# Reshaping a nanobody against a lactococcin 972 family bacteriocin

The surface this nanobody covered was a patch of beta strands and neighbouring loops, where tyrosines, a histidine and a valine lay among charged side chains. It belongs to the target, a lactococcin 972 family bacteriocin from Stephania japonica, possibly represented here by a single domain.

Target sequence: MLLMVTTLAFVALTMSPGAYASHLVVYSGHYYTGDSEDIGACGCTNIPYHGSYKYYAEGQSTRLYNQGDCQGVAHTTLSTNQNSEMETGFGWNSAFIVC

Starting nanobody: QVQLVESGGGLVQAGDSLTLSCAASGRTFNIVIMGWFRQHPGKEREFVASINRKDGSTYYADSVKGRFTISRDDVKNMVYLQMNSLKPEDTAVYYCAAGDFLWNPERPNRYDYWGQGTQVTVSS

Predicted complex (target, then binder):
């Protein structure tokens, strides 16, 4: 039982079997319309649609990059449930889900 | 864009049955999962049951399995929770929830829409 040891090992190991994945869903249209892609894999995924998004957090953070392949410095990090509220879409080209 | 309204809560005695209803309105066509959660005083919401709107499959928390049944009426956009053999520990505020995706049905963070809740009180 490592729960009383509150260091990095506890944080990393408390993502036990059955831990839930965070999901970033991206849509080709504004306001969650059009074609969609569900990004739930750990690590880097290139973003195919830029109209709108919903982010369903399950304890992991997700880093969002202006460049593809998670290159450069992350522009934004999502760590709680967040949905886009904009009419104009977004400019991120890749996402890194930290598991 | 989706509103959920629960009804059917109340005060009952242990061993009684009660049916909760959840009416969904608004832009409901993208909803693929509906479920029930409950919140005991001073605690976090806990999962009770869910139903997949595409194939009708259901999932239950262990604490209610065999006693509670979730069902749906897609024509009326209703979801029901039949609660049998009620116990005092079933006392809680019951919330209807709905979402656009099927993953992690027991996790409240994945649900897009929530009702206001209905109180169920089970006396000994």
């Amino acid at each position: 039982m490592l729960l009383m040891v509150t260091t990095l090992a506890f944080v990393a190991l408390t993502m036990s079997p059955g831990a839930y994945a965070s999901h970033l869903v991206v849509y080709s249209g504004h306001y969650y319309t059009g074609d969609s892609e569900d990004i739930g894999a750990c690590g880097c995924t290139n973003i195919p649609y830029h109209g709108s998004y919903k982010y369903y957090a399950e304890g992991q953070s997700t880093r969002l990059y202006n460049q593809g392949d998670c290159q450069g410095v992350a522009h934004t990090t999502l760590s709680t449930n967040q949905n886009s509220e904009m009419e104009t879409g977004f400019g991120w080209n890749s996402a890194f889900i930290v598991c | 864009q989706v509103q959920l309204v629960e009804s059917g809560g109340g005060l009952v005695q242990a061993g009684d049955s009660l049916t909760l209803s959840c009416a969904a309105s608004g832009r409901t066509f993208n909803i693929v999962i509906m479920g029930w959660f409950r919140q005991h005083p001073g605690k976090e919401r806990e999962f009770v049951a869910s139903i997949n709107r595409k194939d009708g499959s259901t999932y239950y928390a262990d604490s209610v399995k065999g006693r509670f049944t979730i069902s749906r009426d897609d024509v009326k956009n209703m979801v029901y929770l039949q609660m049998n053999s009620l116990k005092p520990e079933d006392t809680a505020v019951y919330y209807c929830a709905a979402g656009d995706f099927l993953w992690n049905p027991e996790r409240p963070n994945r649900y897009d829409y929530w009702g206001q809740g209905t109180q169920v009180t089970v006396s000994s």

Every structure and binding outcome below was computed, not measured. Residues are numbered sequentially along each chain, without an antibody numbering scheme.

At the start, the binder engaged the target through its CDR3 loop. Its Phe101 and Trp103 rested on the strands, Asp100 and Asp112 paired with target Lys54, and Asn104, Glu106, Arg107 and Asn109 met the target's loops. Each trial changed one binder residue in the best design so far.

## Trial 1: p.Arg107His

With p.Arg107His, the variant was predicted to underperform the starting design. Binder Arg107 had lain against target Tyr20 and Glu58, forming a salt bridge with the latter. Histidine is shorter and mostly uncharged, so it probably could not sustain that pairing. No reliable binding pose emerged.

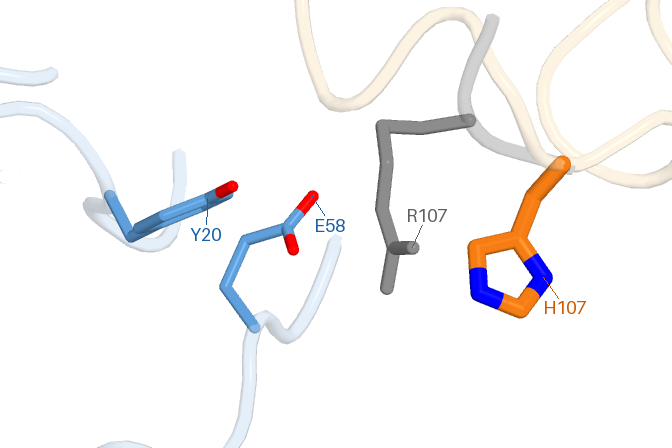
The p.Arg107His substitution beside target Tyr20 and Glu58, with the old side chain gray, the new one orange and target residues blue. Here and below, any dashes link polar atoms that lie close in one sampled model; the text follows the consensus of the predictions, so the two can differ.

## Trial 2: p.Arg107Asn

Next came p.Arg107Asn, which hurt predicted binding. Asparagine can form hydrogen bonds, but lacks the reach and charge that arginine had offered target Glu58. The variant's placement was uncertain, leaving that explanation an inference.

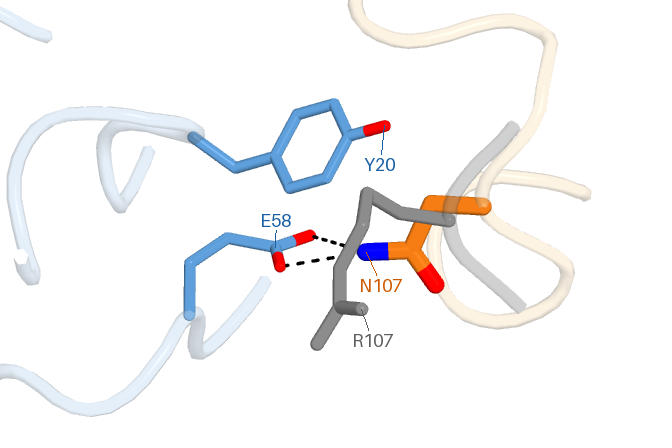
The p.Arg107Asn substitution with target Tyr20 and Glu58.

## Trial 3: p.Asn30Ile

Once p.Asn30Ile was made, the modelled interaction was undermined. Binder Asn30, in CDR1, had no consistent contact with the target, and the isoleucine variant had no dependable pose. The contacts did not explain the setback.

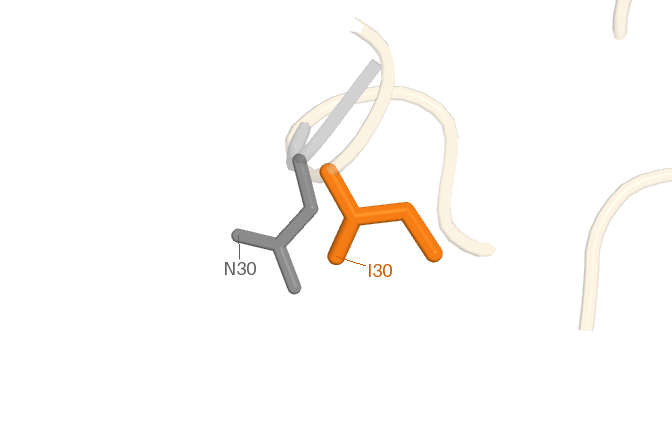
The p.Asn30Ile variant laid onto the earlier design's pose, with no target residue near enough to draw.

## Trial 4: p.Asn109Phe

For p.Asn109Phe, predicted affinity worsened. Binder Asn109 had hydrogen-bonded to the backbone of target Ala57, while its own backbone bonded to target Asn81. A phenyl ring cannot replace the side-chain bond and may have been too bulky here. The complex could not be modelled with confidence.

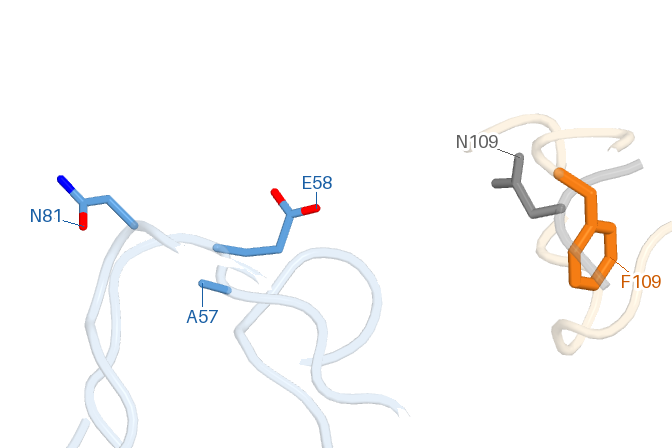
The p.Asn109Phe substitution among target Ala57, Glu58 and Asn81.

## Trial 5: p.Arg107Trp

The p.Arg107Trp variant fell behind the starting design in the predictions. Tryptophan offers a broad face that might suit target Tyr20, but nothing to replace arginine's salt bridge with target Glu58. No convincing pose was found.

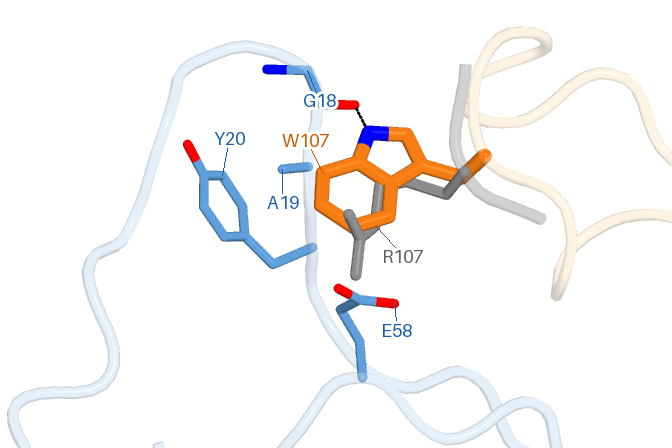
The p.Arg107Trp substitution near target Gly18, Ala19, Tyr20 and Glu58.

## Trial 6: p.Arg110Pro

Then came p.Arg110Pro, which was expected to hurt binding. Binder Arg110 had only grazed target Tyr56, so little direct contact was at stake. Proline restricts the backbone and removes its hydrogen-bond donor, which may have distorted CDR3, though the pose was too uncertain to tell.

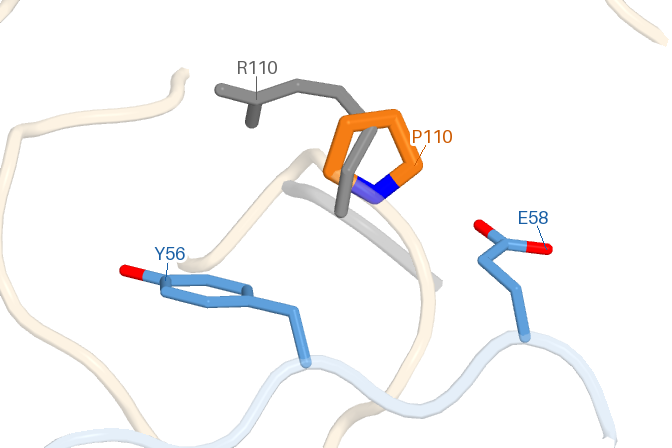
The p.Arg110Pro variant laid onto the earlier design's pose, with target Tyr56 and Glu58.

## Trial 7: p.Asn109Asp

With p.Asn109Asp in place, the computed interaction weakened, and no trustworthy pose remained. Aspartate is about the size of asparagine, but brings a negative charge near target Glu58. Like phenylalanine, it has no side-chain donor, suggesting that the amide's bond to the target's Ala57 backbone mattered.

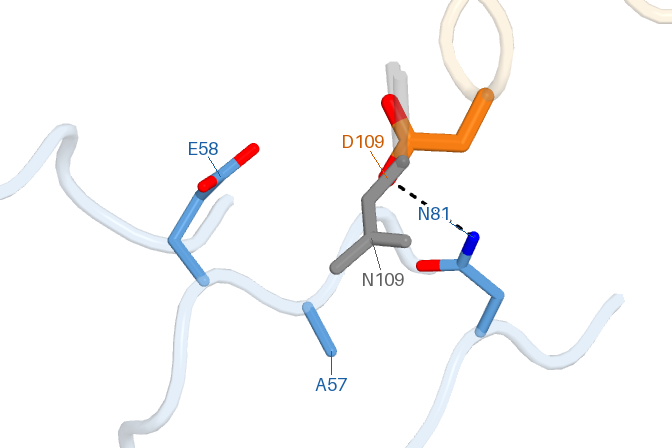
The p.Asn109Asp substitution among target Ala57, Glu58 and Asn81.

## Trial 8: p.Arg107Tyr

Predicted affinity dropped with p.Arg107Tyr, and the binding arrangement was unresolved. Tyrosine, like histidine, asparagine and tryptophan, could not offer target Glu58 a full positive charge. That shared deficit pointed to the salt bridge as arginine's likely advantage.

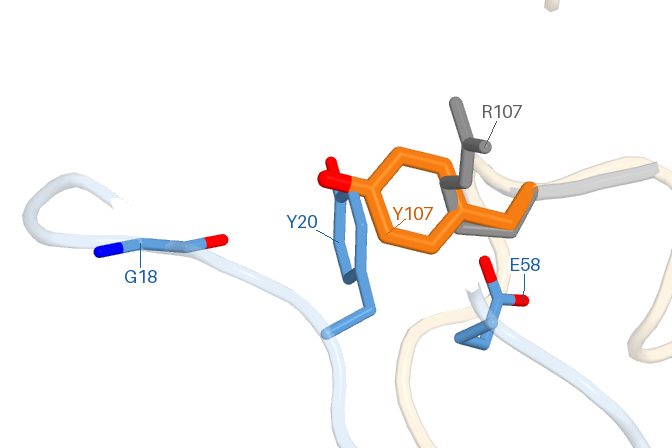
The p.Arg107Tyr variant laid onto the earlier design's pose, near target Gly18, Tyr20 and Glu58.

## Trial 9: p.Asn52Asp

The p.Asn52Asp variant was predicted to outperform the starting design. Neither residue at this CDR2 position made lasting contact with the target. Elsewhere, binder Arg110 gained a hydrogen bond to the backbone of target Ala21, plus packing and a salt bridge with target Glu58, while binder Trp103 lost its hydrogen bond to target Asp38.

The new charge may have influenced how CDR3 sat, but the contacts did not show how. Asp52 was carried forward.

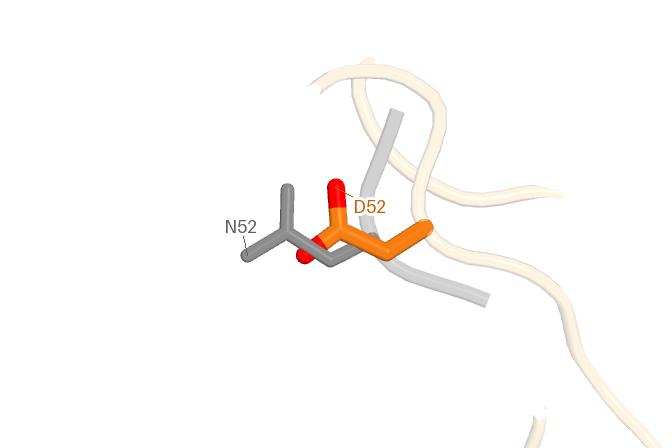
The p.Asn52Asp substitution, with no target residue near enough to draw.

## Trial 10: p.Asp112Tyr

Next was p.Asp112Tyr, which badly hurt predicted binding relative to the best design so far. Binder Asp112 had formed a salt bridge with target Lys54, and both touched and hydrogen-bonded to target Tyr56. A large neutral ring probably could not serve both partners, and the variant found no credible pose.

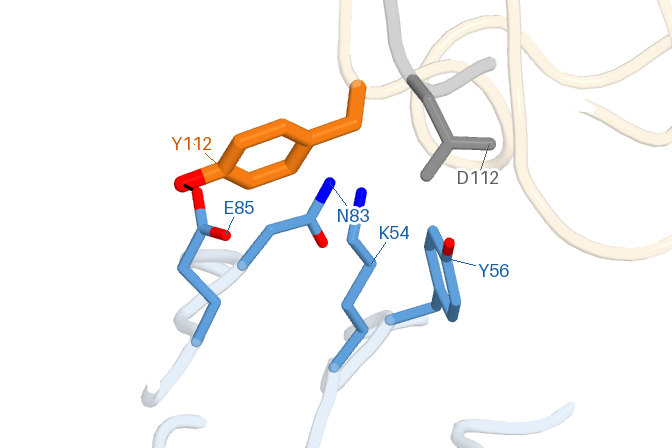
The p.Asp112Tyr substitution near target Lys54, Tyr56, Asn83 and Glu85.

## Trial 11: p.Arg110Tyr

Once p.Arg110Tyr was made, the modelled interaction strengthened. Binder Tyr110 gave up arginine's salt bridge, but kept the hydrogen bond to the target's Ala21 backbone and the packing against Glu58. It also settled against target His23 and Tyr56. Unlike proline, tyrosine offered both a broad ring and a hydrogen-bond donor, which apparently suited this aromatic patch.

Binder Trp103 regained its bond to target Asp38, Asn109 touched target Glu58, and Tyr113 bonded to target Lys54. Meanwhile, target Tyr20 lost its contact with binder Asn104 and its hydrogen bond with Glu106. Tyr110 was kept alongside Asp52.

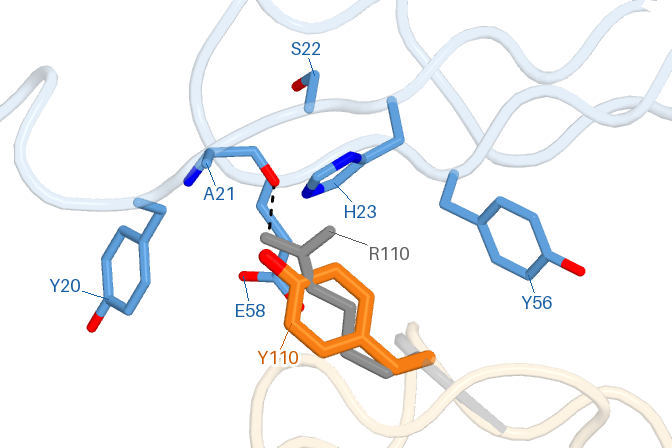
The p.Arg110Tyr substitution among target Tyr20, Ala21, Ser22, His23, Tyr56 and Glu58.

## Trial 12: p.Asn30Ile

With p.Asn30Ile on this newer background, predicted affinity stayed about the same. Binder Asn30 now brushed target Tyr32, whereas isoleucine made no persistent contact. The contacts did not reveal why it had been costlier earlier. Asn30 stayed.

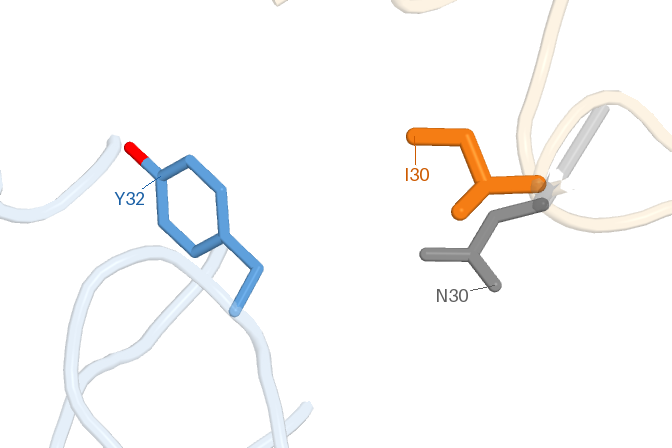
The p.Asn30Ile substitution near target Tyr32.

## Trial 13: p.Asn104Ala

The p.Asn104Ala variant surpassed the best design so far in the predictions. Binder Asn104 had stopped making regular contact, but alanine nestled against target Tyr20. Binder Glu106 also touched that tyrosine and recovered its hydrogen bond to it, while Asn109 lost contact with target Glu58. A small methyl group plausibly fitted against the ring better than a polar amide. Ala104 joined Asp52 and Tyr110.

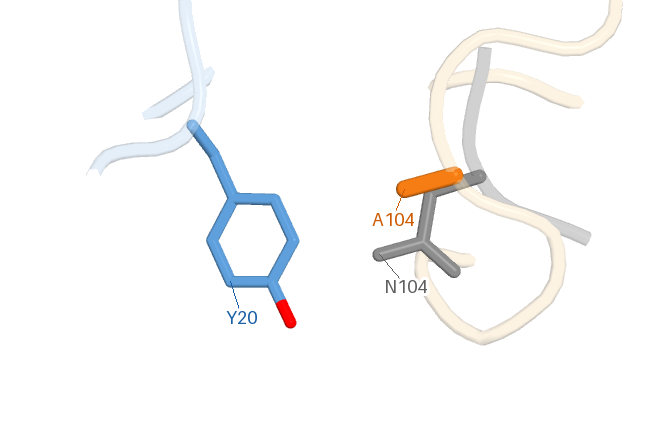
The p.Asn104Ala substitution beside target Tyr20.

## Trial 14: p.Glu106Arg

Then came p.Glu106Arg, which sharply hurt predicted binding. Binder Glu106 had leaned on target Tyr20 and hydrogen-bonded to it, while arginine held no stable contact. Binder Arg107 also stopped packing against target Glu58, and Asn109 touched it instead. Reversing the charge beside Arg107 may have unsettled the loop.

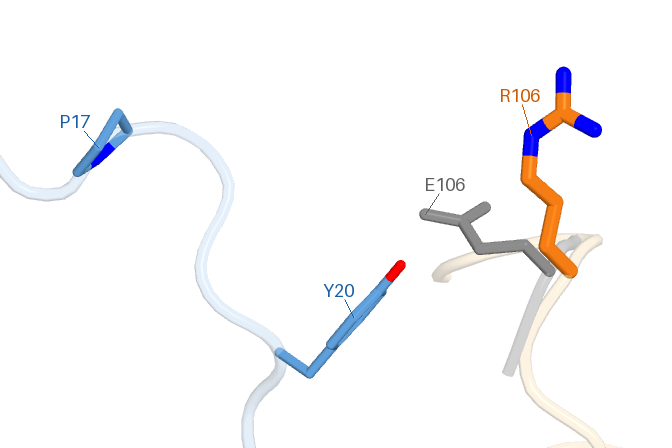
The p.Glu106Arg substitution near target Pro17 and Tyr20.

## Trial 15: p.Glu106Tyr

After p.Glu106Tyr, the computed interaction was much weaker. Tyrosine retained both the packing and the hydrogen bond with target Tyr20, so those contacts did not explain the loss. Again, binder Asn109 replaced Arg107 in packing against target Glu58. Both substitutions at 106 removed a negative charge and added bulk, suggesting that glutamate helped position its neighbour.

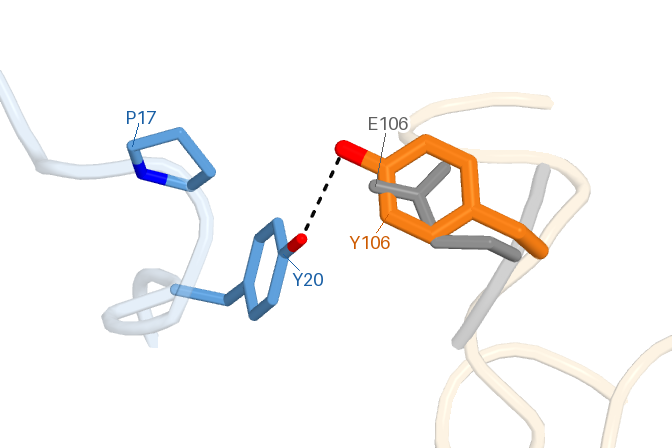
The p.Glu106Tyr substitution near target Pro17 and Tyr20.

## Trial 16: p.Asp100Glu

For p.Asp100Glu, predicted affinity was roughly maintained. The longer acid preserved the binder's salt bridge with target Lys54 and added a hydrogen bond to target Tyr27. Its extra flexibility may have offset that gain. Asp100 was retained.

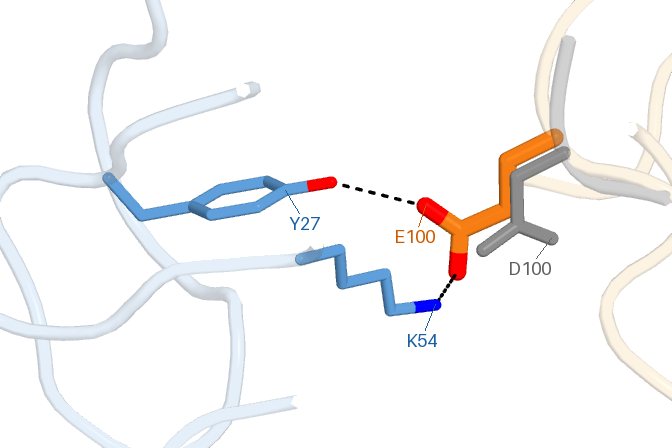
The p.Asp100Glu substitution with target Tyr27 and Lys54.

## Trial 17: p.Asp112Phe

The p.Asp112Phe variant was predicted to fall far short of the best design so far. Phenylalanine rested against target Lys54 and Asn83, but lost aspartate's salt bridge and both interactions with target Tyr56. Binder Asn109 gained contact with target Glu58. As with tyrosine here, a ring seemed a poor replacement for a compact acid.

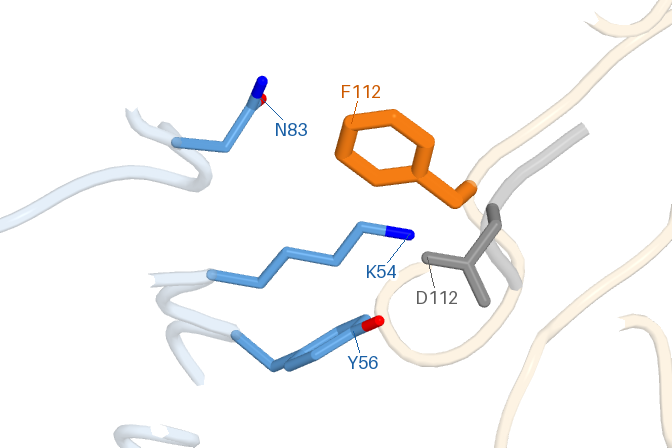
The p.Asp112Phe substitution near target Lys54, Tyr56 and Asn83.

## Trial 18: p.Trp103Pro

With p.Trp103Pro, predicted binding suffered heavily. Binder Trp103 had covered target His23, Val25, Asp38 and Tyr56 and hydrogen-bonded to Asp38. Proline only skimmed His23. Binder Phe101 picked up contacts with target His23 and Asp38, but apparently could not make up for the missing indole.

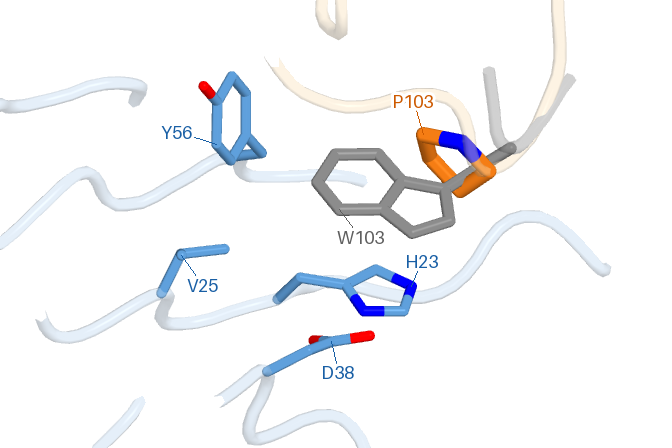
The p.Trp103Pro substitution with target His23, Val25, Asp38 and Tyr56.

## The resulting design

The best design overall came from trial 13 and combined p.Asn52Asp, p.Arg110Tyr and p.Asn104Ala. It was predicted to bind far better than the start, with moderate confidence in its modelled interface.

Final nanobody: QVQLVESGGGLVQAGDSLTLSCAASGRTFNIVIMGWFRQHPGKEREFVASIDRKDGSTYYADSVKGRFTISRDDVKNMVYLQMNSLKPEDTAVYYCAAGDFLWAPERPNYYDYWGQGTQVTVSS

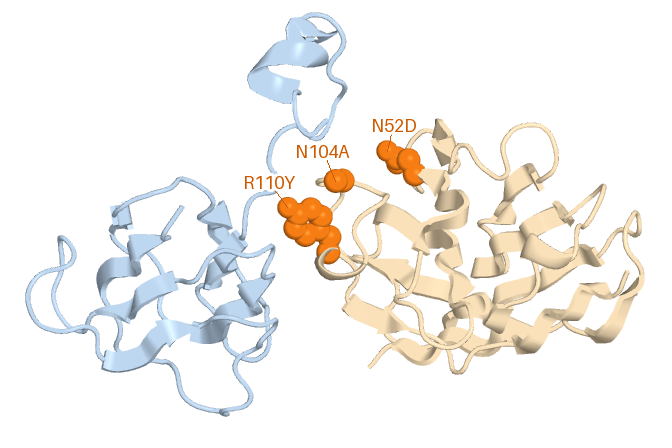
The final complex, with the target pale blue, the binder pale orange and side chains that differ from the start as orange spheres.

## What this target wants from a binder

The predictions favored aromatic cover from CDR3 over the target's strands: Trp103 across His23, Val25, Asp38 and Tyr56, and Tyr110 spanning Tyr20, His23, Tyr56 and Glu58 while bonding to the Ala21 backbone. Binder Phe101 also lay on the strands, but was never varied.

Around those rings, they favored specific partners. Target Lys54 was paired with Asp112 and either acid at binder position 100. Target Glu58 was best served by Arg107, the Ala57 backbone by the amide of Asn109, and Tyr20 by a small Ala104 together with Glu106. Asp52 was preferred too, without consistently touching the target.

The predictions disfavored proline at binder positions 103 and 110, neutral replacements for Arg107, aspartate or phenylalanine at 109, arginine or tyrosine at 106, and aromatic rings at 112.